Fitting a nanobody loop to a DUF192 protein

A surface that mixes oily side chains with exposed backbone and charged groups poses a chemical problem. A binder must cover the hydrophobic parts while replacing the hydrogen bonds that the polar parts made with water. The target here, a DUF192 domain-containing protein from a Candidatus Aenigmatarchaeota archaeon, presented such a surface to a 120-residue nanobody. All structures and outcomes below were computed, and none was measured.

Target sequence: MDSYKKIEALKQELGLHKVEIARTYLQQSFGLMFRKSIPDDYGMWFEFKKPKNVLVHTWFMRFPIDIWFFDANFKLIGVVKCLKPWRVVRMDNVKAVLETKCRR

Starting nanobody sequence: QVQLQESGGGLVQAGGSLRLSCAASGSSSNLLFMDWDRQAPGKQRELVATITSGGDTTYADSVKGRFTISRDNAKNTVYLQMNSLKPEDTAVYYCNATYRWSPHIAFFYWGQGTQVTVSS

Predicted starting complex, target first:
């Protein structure tokens, strides 16, 4: 599956108007760390060359986020809702991660 | 891609000792920590011991004082010295290594596991 097709589908399904693809070293390195806030309709997409077992942490985050995990076929395989700052989560076989603002 | 090679499992009498080894093929420069986990039949996998790249260690309460995790910095190899073994230590022991991809995301890798069986 093409990741651009998946991102467009997610924008409609989740009501996101902007999804940034983390392409620069700074975006990949920091994600949403240190930001005061993000819009409710914003997401950040991280994509790996091959599926990996990933550990994602929220060190230095200023707000809780929703973390969406996708496999090699871009099927949703896990969601962590409203993960507070200073937390760690793990997920196996992850091709991509979407980070959005905590909703509700 | 990191691969983990485990060794040292086997059958031992209660009160005995075993030393597990796990060699990681990746560079040590991005290594954050290595773990030993175990899984007994019908039970969930549990963390046994952790060693950070800086040498800090932690242990599960059930093994504290009996097990020692250590690391050979030159070889990217972690060891688990298991003393005063009990039948309840019987499990498959898994090595895990976690490597930094970015300050925000890390990749972790599991070994295939090695069987430890403690007979009474």
């Amino acid at each position: 599956m093409d990741s651009y097709k998946k991102i467009e589908a997610l924008k409609q399904e989740l009501g996101l108007h902007k999804v940034e693809i983390a392409r620069t070293y700074l975006q990949q390195s920091f994600g949403l760390m240190f930001r005061k806030s993000i819009p409710d309709d914003y997401g950040m997409w991280f994509e790996f060359k091959k599926p990996k077992n990933v550990l994602v942490h929220t060190w230095f985050m200023r707000f809780p986020i929703d973390i969406w995990f996708f496999d090699a076929n871009f099927k949703l395989i896990g969601v962590v809702k409203c993960l507070k700052p200073w937390r760690v989560v793990r997920m196996d076989n992850v091709k991509a991660v979407l980070e959005t603002k905590c909703r509700r | 891609q990191v691969q983990l090679q485990e060794s040292g499992g086997g059958l031992v009498q209660a009160g005995g000792s075993l030393r597990l080894s796990c060699a990681a093929s990746g560079s040590s420069s991005n290594l954050l920590f290595m773990d030993w986990d175990r899984q007994a039949p019908g039970k969930q996998r549990e963390l046994v011991a952790t060693i950070t790249s800086g040498g800090d260690t932690t242990y599960a309460d059930s093994v504290k004082g009996r097990f020692t995790i250590s690391r050979d910095n030159a070889k990217n190899t972690v060891y688990l010295q298991m003393n005063s073994l009990k039948p309840e230590d019987t499990a498959v022991y898994y090595c895990n290594a976690t490597y930094r991809w970015s300050p925000h995301i890390a990749f972790f890798y599991w070994g295939q596991g090695t069987q430890v069986t403690v007979s009474s």

Residues are numbered sequentially along each chain, without an antibody numbering scheme. In the starting model, the binder's CDR3 loop made most of the contacts, with H104, A106 and F108 pairing backbone to backbone with target H57, L55 and N53. Binder D35 formed a salt bridge with target R90, and binder Q1 hydrogen-bonded to target K52. Every mutation lay in CDR3 and was compared with the parent sequence, meaning the best design up to that point.

The first trial changed H to N at position 104. The histidine packed against target M33, F46 and V56 and hydrogen-bonded to E99 and the backbone of S29 and H57. The mutation appeared to have no effect on predicted binding, and the parent sequence was kept. Asparagine gave up S29, F46 and V56 but held M33, H57 and E99, which suggested that an amide could do the ring's essential work.

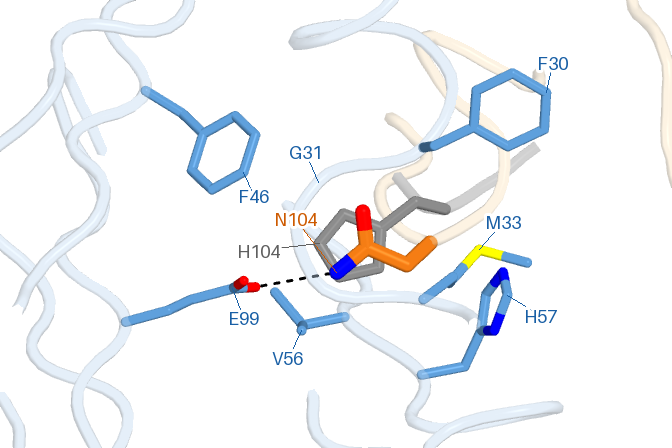
H to N at position 104 near target M33, H57 and E99, with the old side chain gray, the new one orange and target residues blue. Only one of the repeated predictions is pictured each time, with dashes for its possible hydrogen bonds; the description keeps to bonds found in a majority of the models.

Trial 2 changed Y to F at position 109, where the tyrosine only grazed target K52. Predicted binding stayed put, as did the parent sequence. Phenylalanine made no lasting contact with the target, so the missing hydroxyl had probably contributed little.

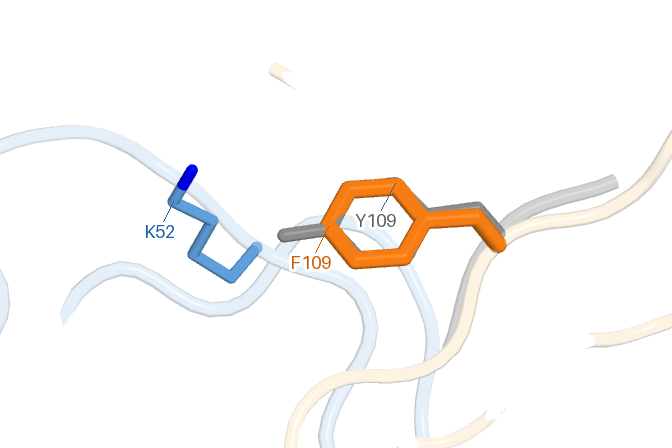
Y to F at position 109, beside target K52.

Trial 3 changed F to S at position 108. The phenylalanine lay against target N53, V54 and R90, and its backbone bonded to N53. After this mutation, the binder was predicted to bind far more loosely, and no reliable complex emerged. Serine has the same backbone groups, so the likely cause was the loss of the ring's broad packing surface.

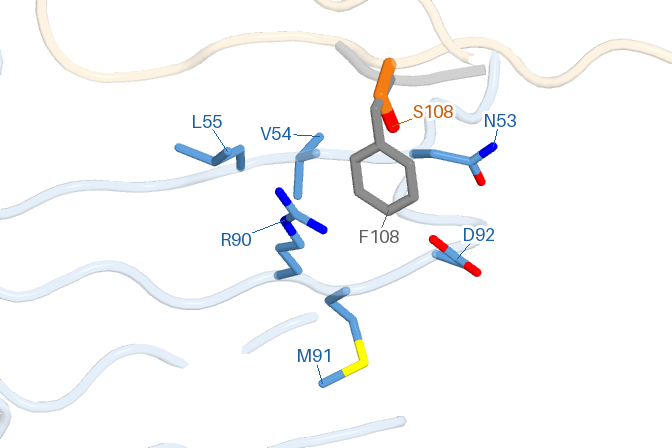
F to S at position 108, near target N53, V54 and R90.

Trial 4 changed F to Q at position 108, replacing the same ring against target N53, V54 and R90. The mutation appeared to impair predicted binding severely, again leaving no trustworthy pose. Glutamine reaches farther than serine, so length alone apparently could not replace a flat, hydrophobic side chain.

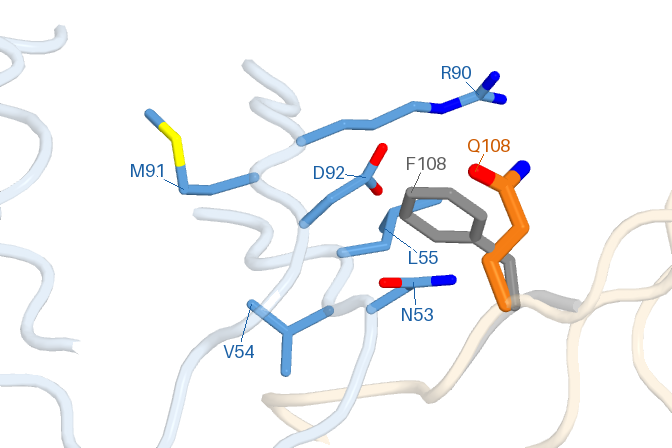
F to Q at position 108, with target N53, V54 and R90.

Trial 5 changed S to N at position 102. The serine hydrogen-bonded to the backbone of target Q28 and touched S29. Predicted binding held level, and the parent sequence remained. Asparagine kept both interactions and added packing on Q28, while binder W101 lost its own Q28 contact, plausibly an even exchange.

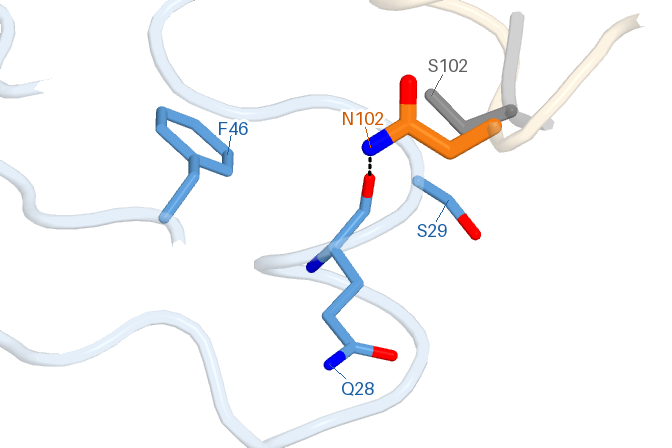
S to N at position 102, beside target Q28 and S29.

Trial 6 changed P to N at position 103. The proline rested on target S29, and its backbone bonded to H57. After this mutation, the binder was expected to bind more tightly, and the variant became the parent sequence. Asparagine preserved those contacts and added a hydrogen bond from its backbone to S29, while binder S102 and H104 gained packing. Proline lacks a backbone NH and restricts loop shape, so removing it may have let the loop settle closer.

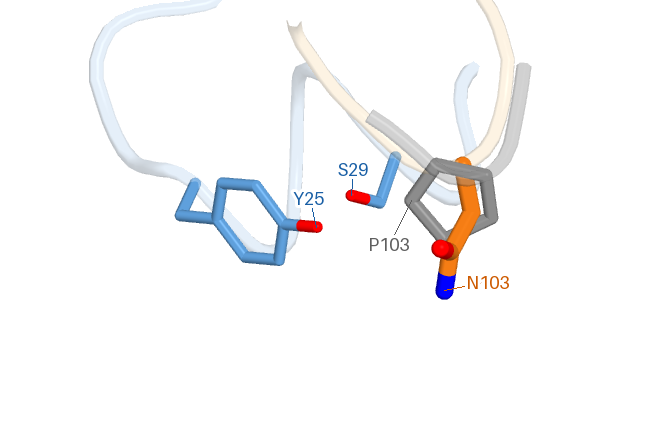
P to N at position 103, near target Y25 and S29.

Trial 7 changed W to H at position 101, where the tryptophan packed against target Q28 and F48. The mutation appeared to weaken predicted binding greatly and was discarded. Histidine scarcely reached either residue, and neighbouring contacts with Q28 and S29 were rearranged. The smaller, more polar ring probably could not cover the surface that the indole had covered.

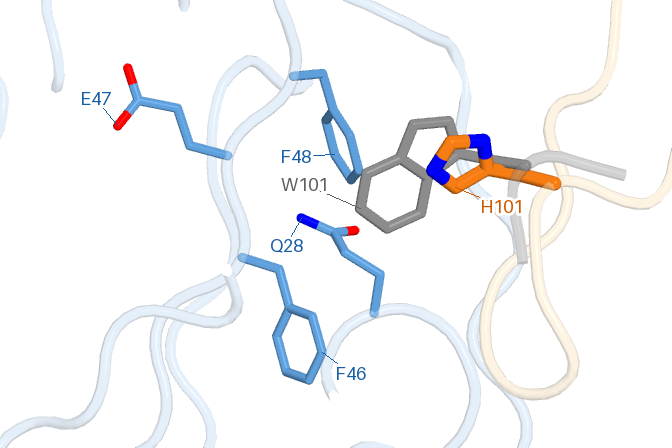
W to H at position 101, near target Q28 and F48.

Trial 8 changed F to W at position 107. The phenylalanine sat among target F48, K52 and V54. Predicted binding fell sharply, and the complex could not be modelled with confidence. The larger ring may not have fitted between these residues, although no dependable structure was available to show a clash.

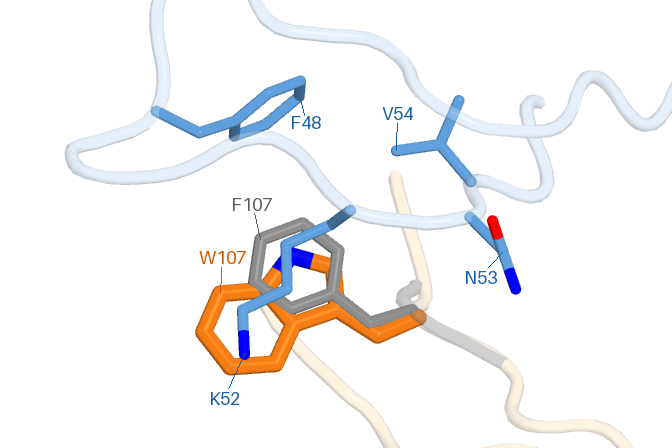
F to W at position 107, among target F48, K52 and V54.

Trial 9 changed R to D at position 100, where the arginine only brushed target Y25. After this mutation, the binder was predicted to bind more loosely, so arginine stayed. Aspartate brushed Y25 in the same way, leaving the result unexplained by contacts. The charge reversal may have affected the loop's shape or its longer-range electrostatics.

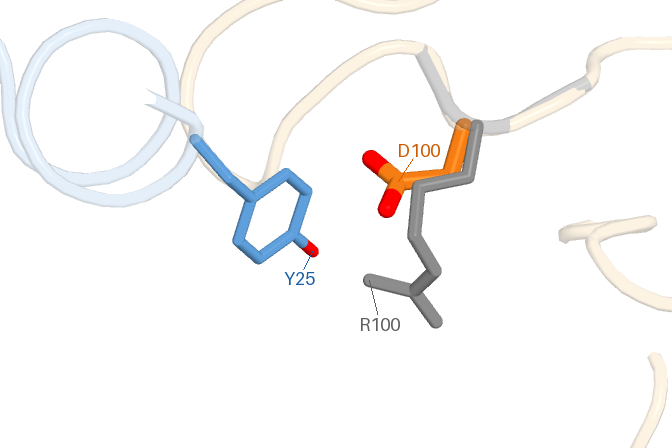
R to D at position 100, beside target Y25.

Trial 10 changed H to F at position 104. In this parent sequence, the histidine packed against target S29, M33, F46 and E99 and hydrogen-bonded to E99 and the H57 backbone. The mutation appeared to damage predicted binding badly, with no credible pose remaining. A phenyl ring cannot donate a hydrogen bond, so it would probably have covered E99 without satisfying its carboxylate.

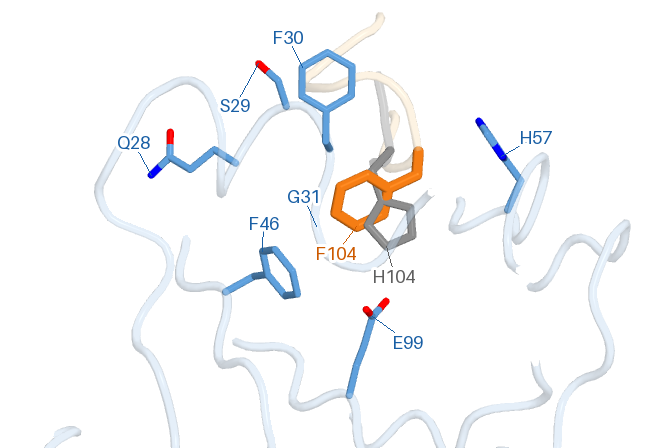
H to F at position 104, near target F46, H57 and E99.

Trial 11 returned to H to N at position 104, now with N103 beside the histidine that bonded to target H57 and E99. Predicted binding went up, and the double mutant became the parent sequence. Asparagine retained the bonds to H57 and E99. Elsewhere, binder L32 met target W59, and binder F33 and T98 met target L55, while binder W101 and S102 left Q28. The smaller side chain may have allowed the nanobody to reseat. Since the same mutation had been neutral beside proline, its benefit seemed to depend on position 103.

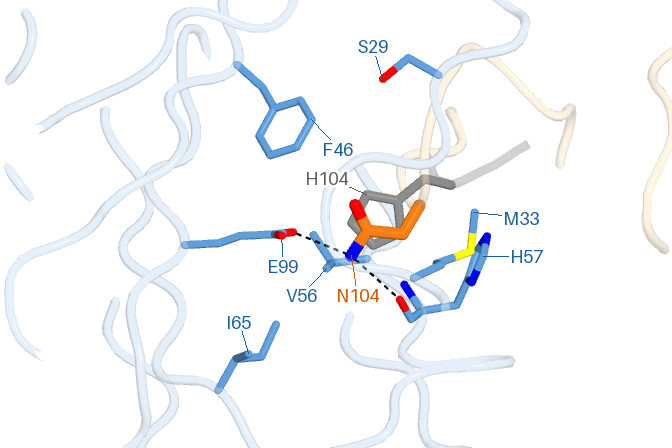
H to N at position 104, with target M33, H57 and E99.

Trial 12 changed N to Q at position 103. By now this asparagine hydrogen-bonded to target S29 and packed against F30, G31 and F46. After the mutation, the binder was expected to hold less tightly, and asparagine was retained. Glutamine touched S29, F30 and M33 but missed G31 and F46, and binder F33 and T98 lost target L55. One extra methylene probably disturbed the new seating.

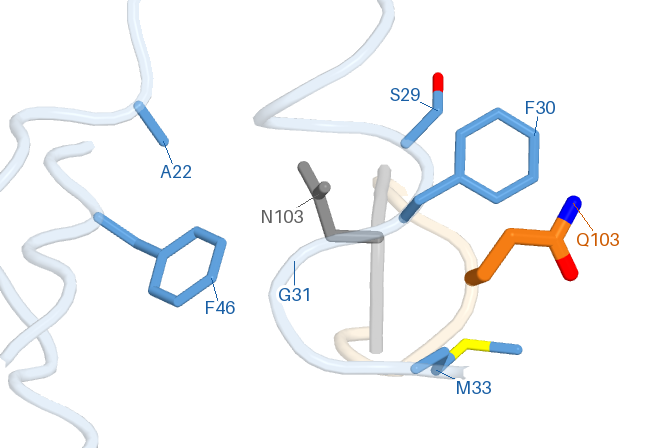
N to Q at position 103, near target S29, F30, G31 and F46.

Trial 13 changed F to Y at position 107, where the ring still packed against target F48, K52 and V54. The mutation appeared to impair predicted binding severely, and no reliable pose was found. Tyrosine adds only a hydroxyl, which suggested that the site lacked either room or a hydrogen-bonding partner for it.

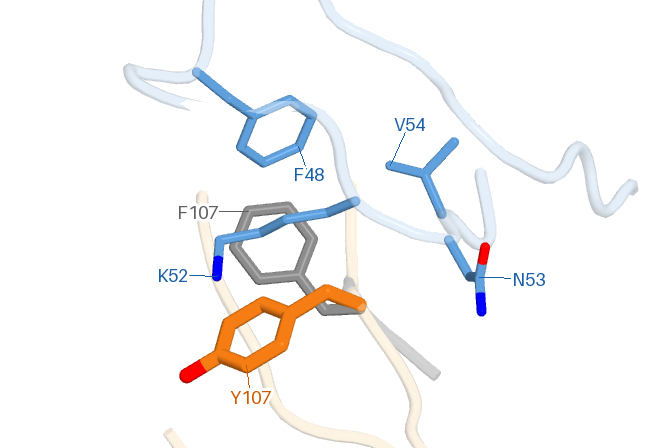
F to Y at position 107, among target F48, K52 and V54.

Trial 14 changed N to K at position 104, where the asparagine touched target M33 and bonded to H57 and E99. Predicted binding dropped steeply, and the mutation was discarded. Lysine formed a salt bridge with E99, and binder W101 and S102 regained Q28. However, the contacts of binder L32 and F33 vanished, as did the salt bridge between binder D35 and target R90. The long side chain probably shifted the nanobody, costing more than the new ion pair repaid.

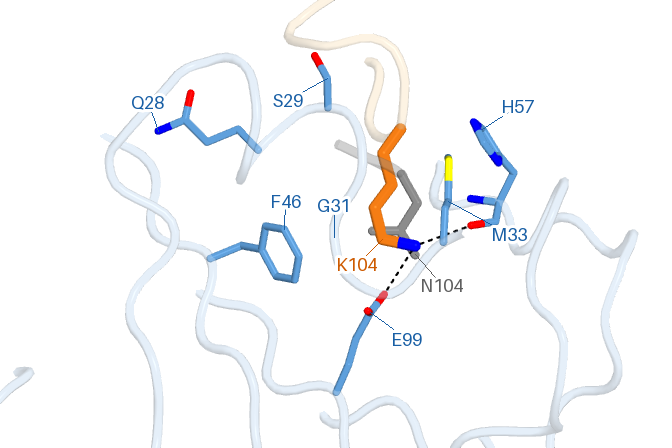
N to K at position 104, near target M33, H57 and E99.

Trial 15 repeated F to W at position 107, against target F48, K52 and V54, in the parent sequence carrying N103 and N104. After this mutation, the binder was again predicted to bind far more loosely, with no dependable pose. The altered loop had apparently made no more room for an indole.

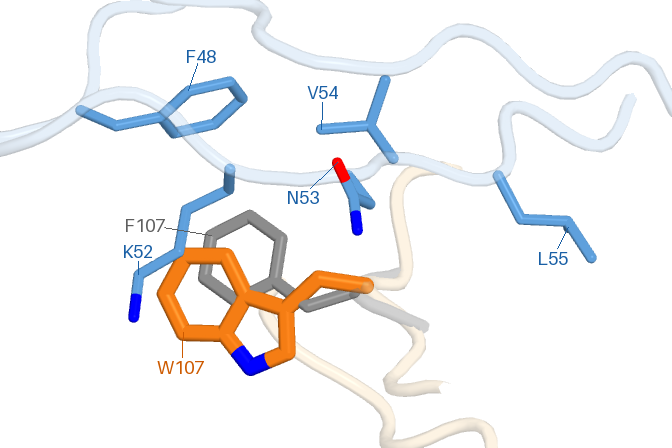
F to W at position 107, with target F48, K52, V54 and L55.

Trial 16 changed S to L at position 102. Having left target Q28, the serine now made only glancing contact with R23, T24 and L26. The mutation appeared to improve predicted binding and was carried into the parent sequence. Leucine packed against target A22, R23 and T24, probably because its larger hydrophobic side chain spanned a gap that serine had left open.

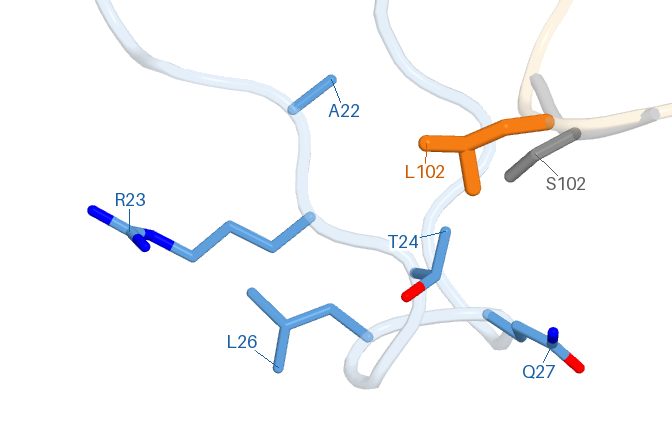
S to L at position 102, near target A22, R23 and T24.

Trial 17 changed F to T at position 107, again at the site formed by target F48, K52 and V54. Predicted binding went down, though less drastically than with tyrosine or tryptophan, and phenylalanine was kept. Threonine touched F48 and K52 but no longer V54, and binder I105 lost its contact with F48. Threonine seemed to underfill a site that the larger rings had overfilled.

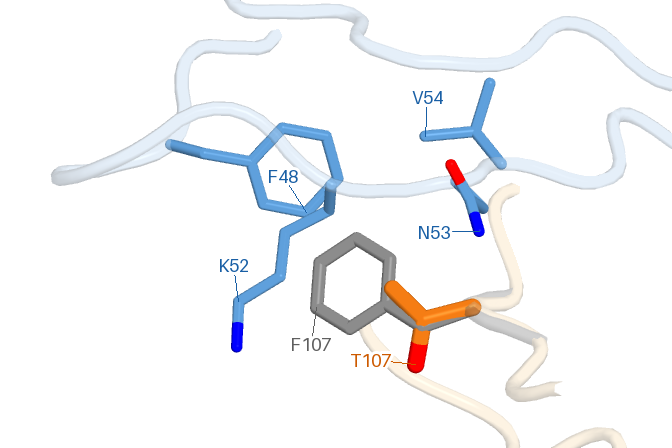
F to T at position 107, among target F48, K52 and V54.

The best design overall carried S to L at position 102, P to N at position 103 and H to N at position 104. It was predicted to bind far better than the starting nanobody, with a confidently modelled interface.

Final nanobody sequence: QVQLQESGGGLVQAGGSLRLSCAASGSSSNLLFMDWDRQAPGKQRELVATITSGGDTTYADSVKGRFTISRDNAKNTVYLQMNSLKPEDTAVYYCNATYRWLNNIAFFYWGQGTQVTVSS

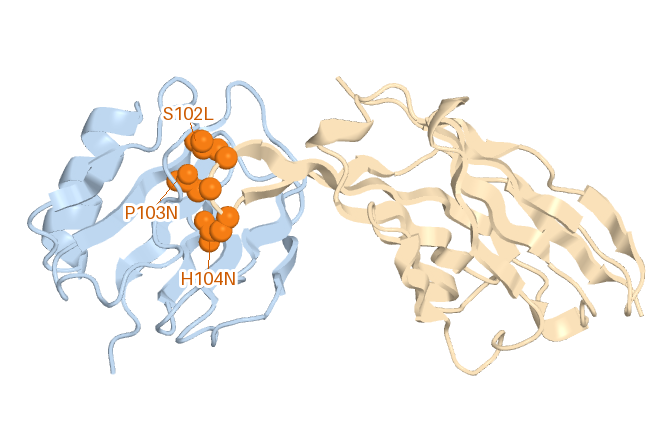
The whole final complex, with the target pale blue, the binder pale orange and the side chains that differ from the start as orange spheres.

The predictions favored a CDR3 that paired its backbone with target N53, L55 and H57 and placed well-fitted hydrophobic side chains alongside. These were W101 against target T24, F46 and F48, F107 among F48, K52 and V54, and F108 against N53, V54 and R90. Once the loop had reseated, leucine at position 102 added packing on target A22 to T24. Binder I105 against target F46, F48 and V56, and the salt bridge from binder D35 to target R90, also featured in the final model but were never tested by mutation.

At the loop's polar tip, the predictions favored compact asparagines, with N103 near target G31 and N104 bonding to H57 and E99. They argued against proline or glutamine at 103, phenylalanine or lysine at 104, aspartate at 100, and smaller polar replacements at 101, 107 or 108. At position 107, even one added hydroxyl was disfavored.